# Antibody substitutions against a carboxymuconolactone decarboxylase-like domain-containing protein

The target is a bacterial carboxymuconolactone decarboxylase-like domain-containing protein.

Target sequence: MKPRMNPYTVAPRTMQALMALQSYVNDCGLEHSLLELVKMRASQINGCAFCLNLHYTEARRQGESELRLQLLNAWRESPLYTARERAALAWTEALTLLAQTRAPDADYAELATHFDELERVNLTMAINTINAWNRIAVGFRSLHPVNE

Starting antibody Fv, numbered sequentially along each chain: VH: DVQLQESGPSLVKPSQTLSLTCSVTGDSITRTAWSWIRKFPGNRLEYMGYVGRRGYTNYNPSLKSRISITRDTSKNQYYLDLNSVTTEDTATYYCANRRYGYWGQGTLVTVSA VL: DIVLTQSPATLSVTPGNSVSLSCRASQSILGLLHWYQQKSHESPRLLIKAASFLASGIPSRFSGSGSGTDFTLSINSVETEDFGMYFCQQSFSATLTFGGGTKLEIK

Backbone model:
Amino acid sequence: MKPRMNPYTVAPRTMQALMALQSYVNDCGLEHSLLELVKMRASQINGCAFCLNLHYTEARRQGESELRLQLLNAWRESPLYTARERAALAWTEALTLLAQTRAPDADYAELATHFDELERVNLTMAINTINAWNRIAVGFRSLHPVNE
Amino acid sequence: DVQLQESGPSLVKPSQTLSLTCSVTGDSITRTAWSWIRKFPGNRLEYMGYVGRRGYTNYNPSLKSRISITRDTSKNQYYLDLNSVTTEDTATYYCANRRYGYWGQGTLVTVSA
Amino acid sequence: DIVLTQSPATLSVTPGNSVSLSCRASQSILGLLHWYQQKSHESPRLLIKAASFLASGIPSRFSGSGSGTDFTLSINSVETEDFGMYFCQQSFSATLTFGGGTKLEIK
Repeated sequence: MKPRMNPYTVAPRTMQALMALQSYVNDCGLEHSLLELVKMRASQINGCAFCLNLHYTEARRQGESELRLQLLNAWRESPLYTARERAALAWTEALTLLAQTRAPDADYAELATHFDELERVNLTMAINTINAWNRIAVGFRSLHPVNE
Repeated sequence: DVQLQESGPSLVKPSQTLSLTCSVTGDSITRTAWSWIRKFPGNRLEYMGYVGRRGYTNYNPSLKSRISITRDTSKNQYYLDLNSVTTEDTATYYCANRRYGYWGQGTLVTVSA
Repeated sequence: DIVLTQSPATLSVTPGNSVSLSCRASQSILGLLHWYQQKSHESPRLLIKAASFLASGIPSRFSGSGSGTDFTLSINSVETEDFGMYFCQQSFSATLTFGGGTKLEIK
């Protein structure tokens, strides 16, 4: 398997715009552990090995449980996630699969009980941003590193 | 305009707790995250930790057993406690906002007997 | 931890000449690399955010580039006020790390 091309080489200014958005998301005030769960879940749905490798490594660096990461694709069936985390995960799935789900009222209502208006916008942007990275990596066949 | 100011002792004995205060003006500390960073002799910078919008903390794993970052929103201040210090903790300590566009002036803390 | 390696450690330059400073990351940090200047007896000052975006109030002679693991800070026509320490810093990981610094000094 080989990459289709390197978007950083072909369009560096284009890629820098996405990097700036990611920088804002990282600094928006949402807890880092939540953001890594969001990134992992979206990356599982989109089948992005590059993003899974990056964010698995970072989540583990920050002390995230191996078991919570292994069960994440089945989070609805696990008691290991808080209500706030579950609300964010449901929203992540709803927006990652938007064409199918149309962002259901029930998911938004549950989100609103755990996230204020500013947090809901920032979480939505975090979801948008990881989906953009997934599309670039999968679309151009970016390879994750294999040495460490 | 946001301003940060560190305050606390300049000399701490080994095995004691290093305690510093960061006073913030021009923004509420409840709006975003606020960090502590230190600079060792020899110009090495180290991120220590932050306290976030909802009071969540993140600590550098190398310090996790010894560090505590807290805040008092009524005073618009946040604090660093570093337990069980040694001479290796001698450094200039900075407070900074999460985006690192605003830094305090720094305060030198010497750990010696 | 994500290690940032800066080179050279010291760079001597005559004012008016241009220089480039290097920062290399031990893993991809996408473009989440930031540059700071620190003059003697001052706190660090943010110069470049997210590899290439000039911070407010920073002169246009400063520019940044790079992505993935390799990043460069360029100073076009160095002025005497530019001498001091330059640090890179990554924010990809919540455990933020800084490079060891490059000292820019007068030749």

Every structure and effect on binding reported here comes from computation, not experiment.

## Heavy-chain R54→S with light-chain L32→Y, F53→L and F92→Y

This candidate is predicted to engage the target far less strongly than its parent, the starting design. In the parent, heavy-chain R54 forms a salt bridge with target E119, while light-chain L32, F53 and F92 lie against target helices. The candidate cannot be placed reliably on the target, so no single substitution can be blamed.

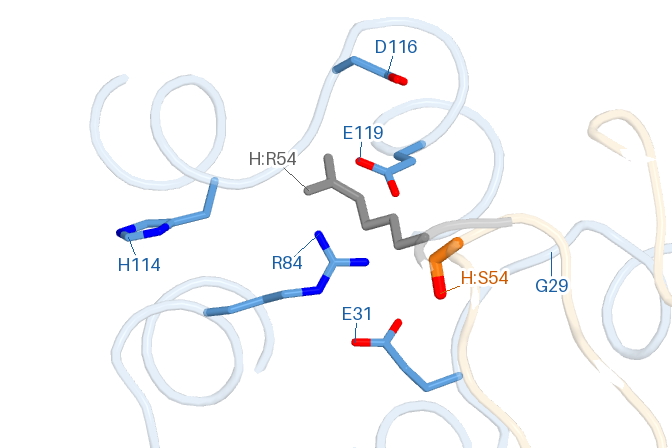
Heavy-chain R54→S is shown with the old side chain in gray, the new one in orange, and target residues including R84 and E119 in blue. Dashes in these pictures mark polar contacts in a single prediction; the description keeps to bonds found in a majority of the models.

## Light-chain A94→V

With A94→V, the modelled interaction is weakened. Like alanine, valine in this CDR-L3 position contacts target H32 and Q62 and makes a backbone hydrogen bond to target E58. The preserved contacts do not explain the loss, although the branched side chain may fit less comfortably.

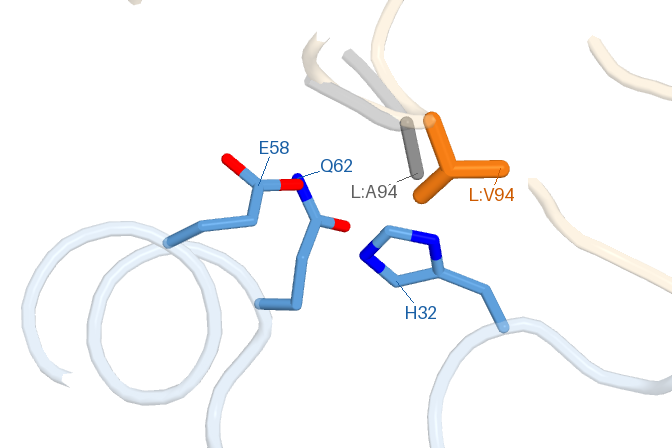
Light-chain A94→V is shown with target H32, E58 and Q62.

## Heavy-chain Y56→F

Y56→F is computed to be neutral for binding, and the parent is kept. Either ring in this CDR-H2 position rests against target E31, suggesting that the tyrosine hydroxyl contributes little.

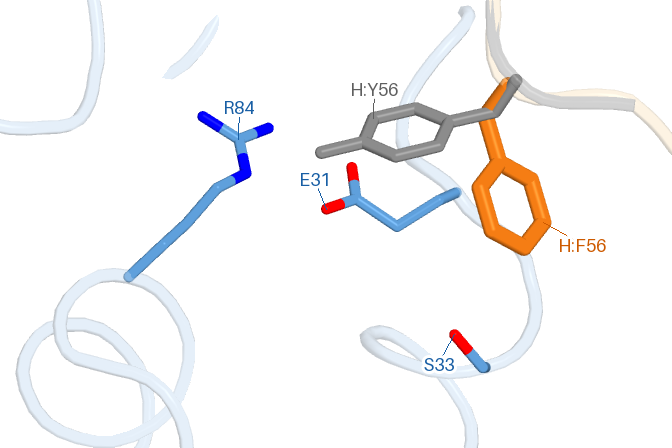
Heavy-chain Y56→F is shown with target E31, S33 and R84.

## Light-chain T95→S

The T95→S candidate is expected to engage the target about as strongly as the parent, which is retained. Serine keeps the CDR-L3 hydrogen bond to target Q62, so the threonine methyl group appears dispensable.

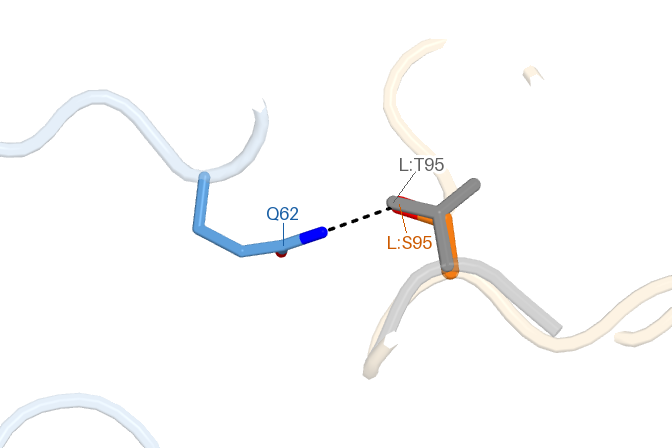
Light-chain T95→S is shown with target Q62.

## Heavy-chain R99→K with light-chain L30→V, G31→Y and A50→D

In this candidate, the predicted interaction is weakened. Heavy-chain K99 trades contact with target D27 for a hydrogen bond to target S23. Light-chain V30 meets target Y8 instead of W133, light-chain Y31 covers target Y8 and M19, and light-chain D50 only grazes the surface. The antibody also shifts, and heavy-chain R53 loses its salt bridge to target D116, so the cost may reflect the overall rearrangement.

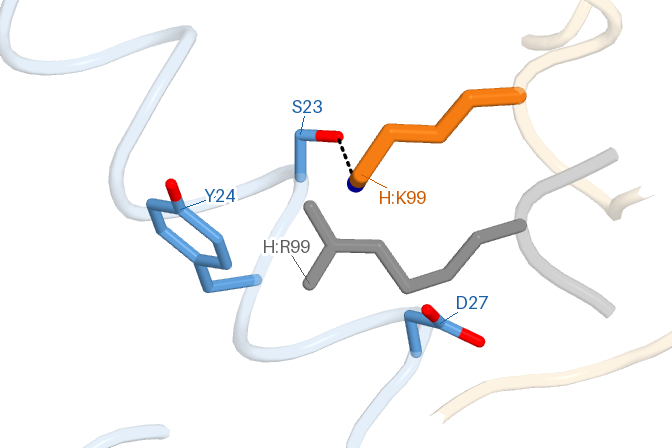
Heavy-chain R99→K is shown with target S23, Y24 and D27.

## Light-chain G31→S

G31→S is predicted to destabilize binding. Serine in CDR-L1 sits against target M19, which glycine hardly reaches, and light-chain L30 and L32 also gain contact with that methionine. These gains do not account for the result; the loop may depend on the backbone freedom of glycine.

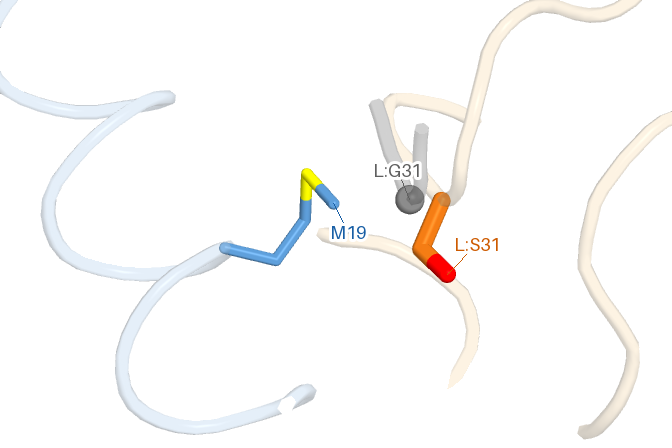
Light-chain G31→S is shown with target M19.

## Heavy-chain R31→S and R99→P with light-chain S52→A and F53→L

This candidate is modelled to engage the target about as strongly as the parent and is not carried forward. Heavy-chain position 31 has no stable contact before or after, and heavy-chain P99 stays against target D27. Light-chain A52 loses the hydrogen bond to target Q16, and light-chain L53 retreats from target Q16 and A20. The salt bridge to target D116 passes from heavy-chain R53 to R54, which may help preserve the balance.

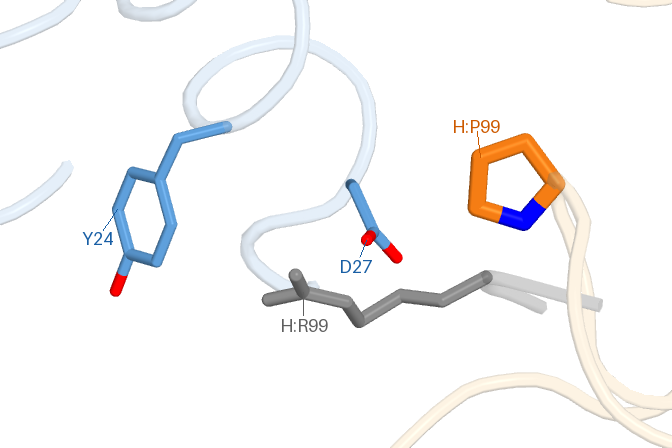
Heavy-chain R99→P is shown with target Y24 and D27.

## Light-chain F92→N

With F92→N, the computed interaction is weakened. The CDR-L3 phenylalanine lies against target L54 and H55, whereas the smaller, polar asparagine only skims target L54 and E58. Lost nonpolar packing is the likely cause. The backbone hydrogen bond from light-chain S91 to target N26 also disappears, but earlier neutral candidates lose it too.

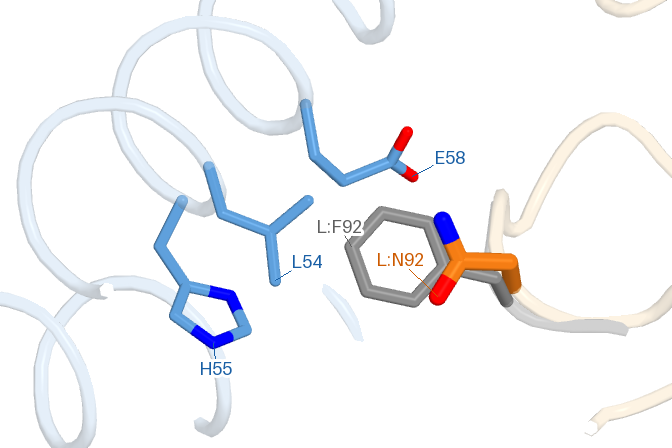
Light-chain F92→N is shown with target L54, H55 and E58.

## Light-chain A94→S

A94→S is expected to destabilize binding. Serine retains the contact with target H32 and the backbone bond to target E58, and it now hydrogen-bonds to target Q62. Since both a polar and a nonpolar replacement fare worse, this site may have little room for anything larger than alanine.

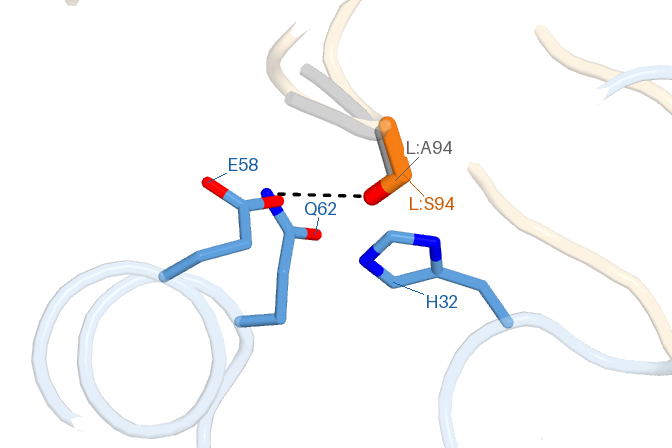
Light-chain A94→S is shown with target H32, E58 and Q62.

## Heavy-chain Y56→M and R98→S with light-chain S91→R and S93→G

This candidate is predicted to engage the target less strongly than the parent. Heavy-chain M56 still meets target E31, and heavy-chain S98 hydrogen-bonds to the backbone of target D27. Light-chain R91 gains a salt bridge to that aspartate as light-chain K49 loses its own. Light-chain G93 gives up the hydrogen bonds to target E58 and Q62, a plausible cost that is not tested separately.

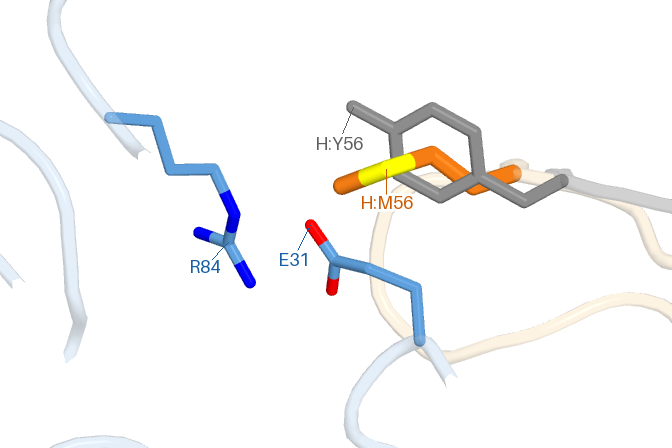
Heavy-chain Y56→M is shown with target E31 and R84.

## Heavy-chain A33→L

With A33→L, the modelled interaction is strengthened, and this candidate becomes the parent. Alanine in CDR-H1 makes no lasting contact, but leucine reaches G29 in a target loop, where the absence of a side chain probably leaves room for it. Heavy-chain Y50 also settles against target H32 and hydrogen-bonds to it, so part of the benefit may be indirect.

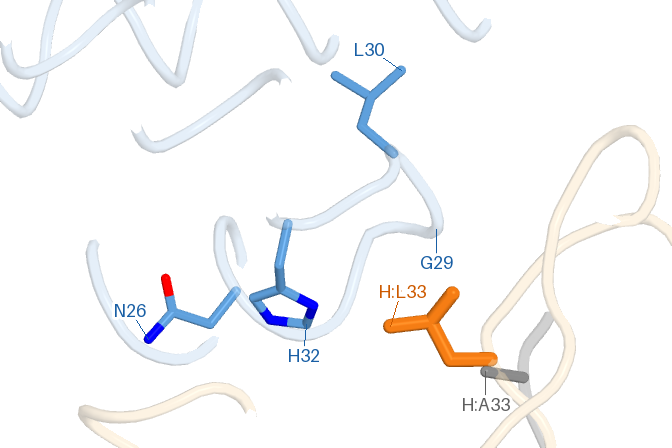
Heavy-chain A33→L is shown with target N26, G29 and H32.

## Heavy-chain R53→H

R53→H is computed to stabilize binding and is carried forward. The CDR-H2 arginine forms salt bridges with target D116 and E119, whereas histidine contacts and hydrogen-bonds to the glutamate alone. Heavy-chain R31 now pairs with target D116 and leans on target L118. Sharing the acidic patch between the two loops may outweigh the lost salt bridges.

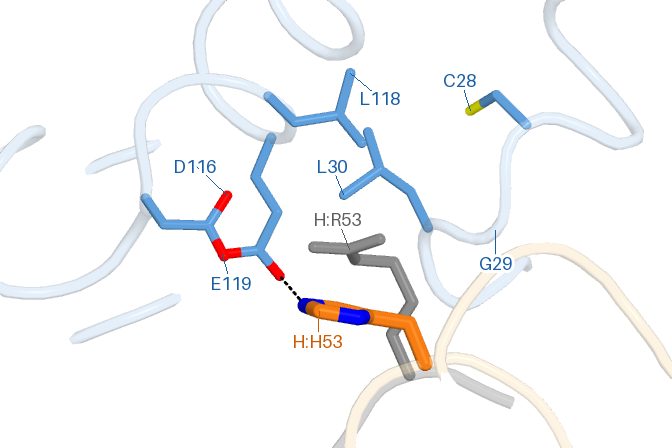
Heavy-chain R53→H is shown with target D116, L118 and E119.

## Heavy-chain R31→S

The R31→S candidate is predicted to engage the target far less strongly than the parent. Serine loses the salt bridge to target D116 and the contact with target L118, and heavy-chain L33 and Y50 disengage from target G29 and H32. The same substitution is part of an earlier neutral candidate, so this arginine appears to become important once histidine occupies heavy-chain position 53.

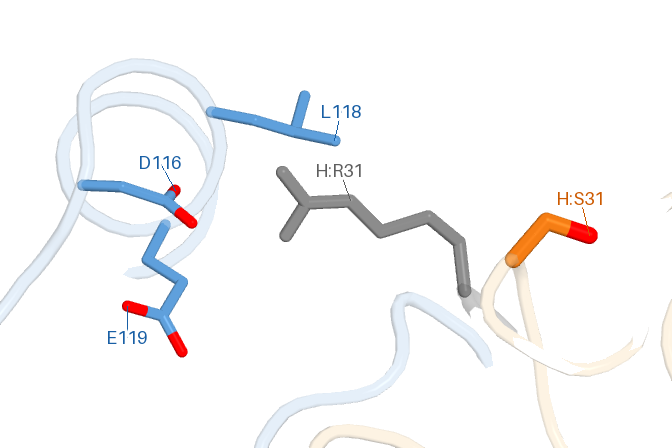
Heavy-chain R31→S is shown with target D116, L118 and E119.

## Heavy-chain N58→S and R99→Y with light-chain S52→N and T95→S

In this candidate, the computed interaction is greatly weakened. Heavy-chain Y99 gains packing against target Y24, D27 and C28, and light-chain S95 keeps its bond to target Q62. However, heavy-chain S58 and light-chain N52 lose the hydrogen bonds to target Q62 and Q16, respectively. Heavy-chain R31 also loses its salt bridge, and heavy-chain Y50 leaves target H32. Together, these losses probably outweigh the new contacts.

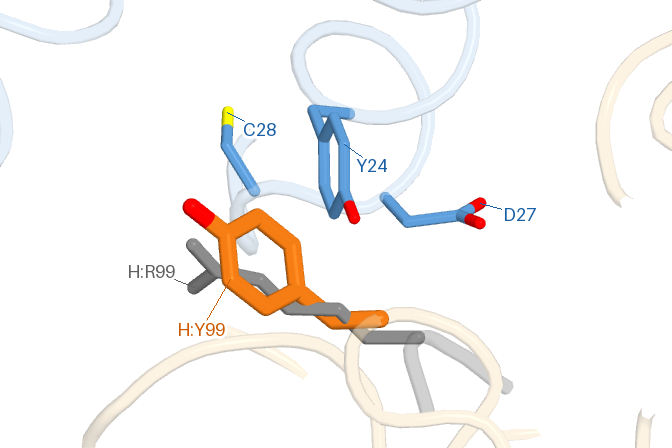
Heavy-chain R99→Y is shown with target Y24, D27 and C28.

## Light-chain T95→D

T95→D is predicted to destabilize binding severely. The hydrogen bond to target Q62 survives, but heavy-chain Y50 separates from target H32 and light-chain L30 from target W133. Because serine is tolerated here in the starting design, the negative charge may be responsible, perhaps because this loop also faces target E58.

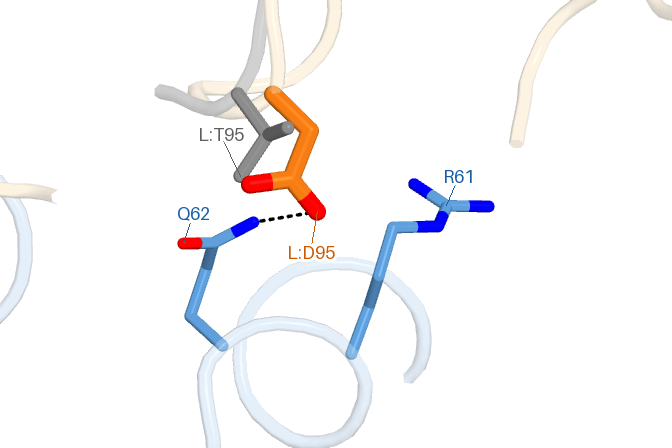
Light-chain T95→D is shown with target R61 and Q62.

## Heavy-chain H53→R and R99→L with light-chain A51→V and F53→L

This candidate is expected to engage the target more strongly than the parent and replaces it. The restored heavy-chain R53 forms salt bridges with target D116 and E119 as heavy-chain R31 withdraws. Heavy-chain L99 rests on target Y24 and D27, which the parent's arginine only brushes.

In CDR-L2, light-chain V51 newly reaches target M19, and light-chain A50 and S52 gain backbone hydrogen bonds to target Q16, although light-chain L53 loses most of its contact. The added nonpolar packing may drive the gain, but no substitution is isolated.

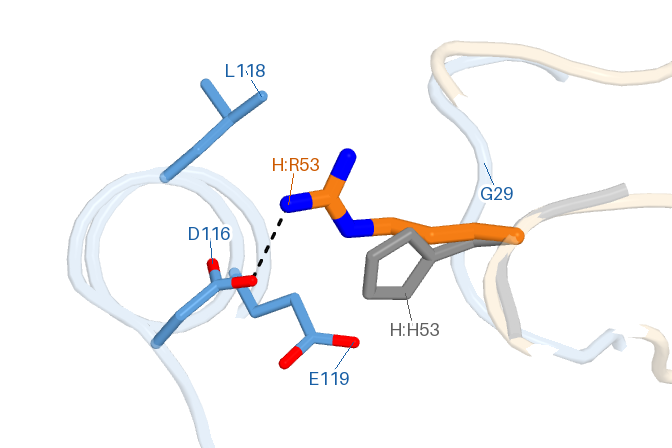
Heavy-chain H53→R is shown with target D116, L118 and E119.

## Light-chain S28→R

With S28→R, the predicted interaction is preserved, and the parent is kept. Arginine in CDR-L1 lies against target F50, which serine scarcely reaches, but this brings no evident advantage.

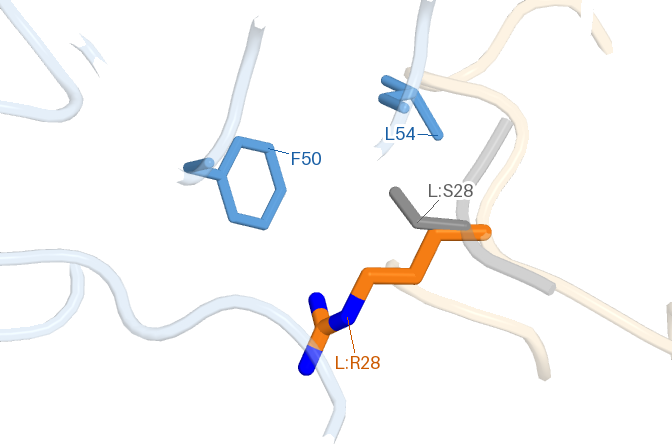
Light-chain S28→R is shown with target F50 and L54.

## Heavy-chain A33→L and R99→L with light-chain A51→V and F53→L

These net substitutions define the best design, which has a confidently modelled interface and is predicted to bind far more strongly than the starting antibody.

Final sequence: VH: DVQLQESGPSLVKPSQTLSLTCSVTGDSITRTLWSWIRKFPGNRLEYMGYVGRRGYTNYNPSLKSRISITRDTSKNQYYLDLNSVTTEDTATYYCANRLYGYWGQGTLVTVSA VL: DIVLTQSPATLSVTPGNSVSLSCRASQSILGLLHWYQQKSHESPRLLIKAVSLLASGIPSRFSGSGSGTDFTLSINSVETEDFGMYFCQQSFSATLTFGGGTKLEIK

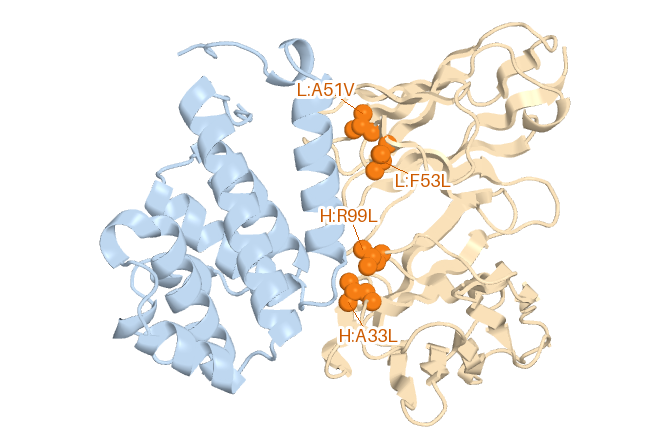
The final complex is shown with the target in pale blue, the antibody in pale orange, and side chains that differ from the start as orange spheres.

## What the predictions favor

On the heavy chain, the predictions favor an arginine facing the acidic patch at target D116 and E119, supplied by position 53 or, when that is histidine, by position 31. They favor leucine at position 33 against target G29, accompanied by heavy-chain Y50 on target H32. Leucine at heavy-chain position 99 and valine at light-chain position 51 appear to suit target Y24 and M19, respectively, though they are tested only in combination.

On the light chain, the predictions favor a large nonpolar side chain at position 92 against target L54 and H55, alanine at 94, and small, uncharged hydroxyl side chains at 93 and 95 near target E58 and Q62. They disfavor enlarging light-chain G31 or A94, placing aspartate at light-chain position 95, and adding contacts at the expense of established hydrogen bonds and salt bridges.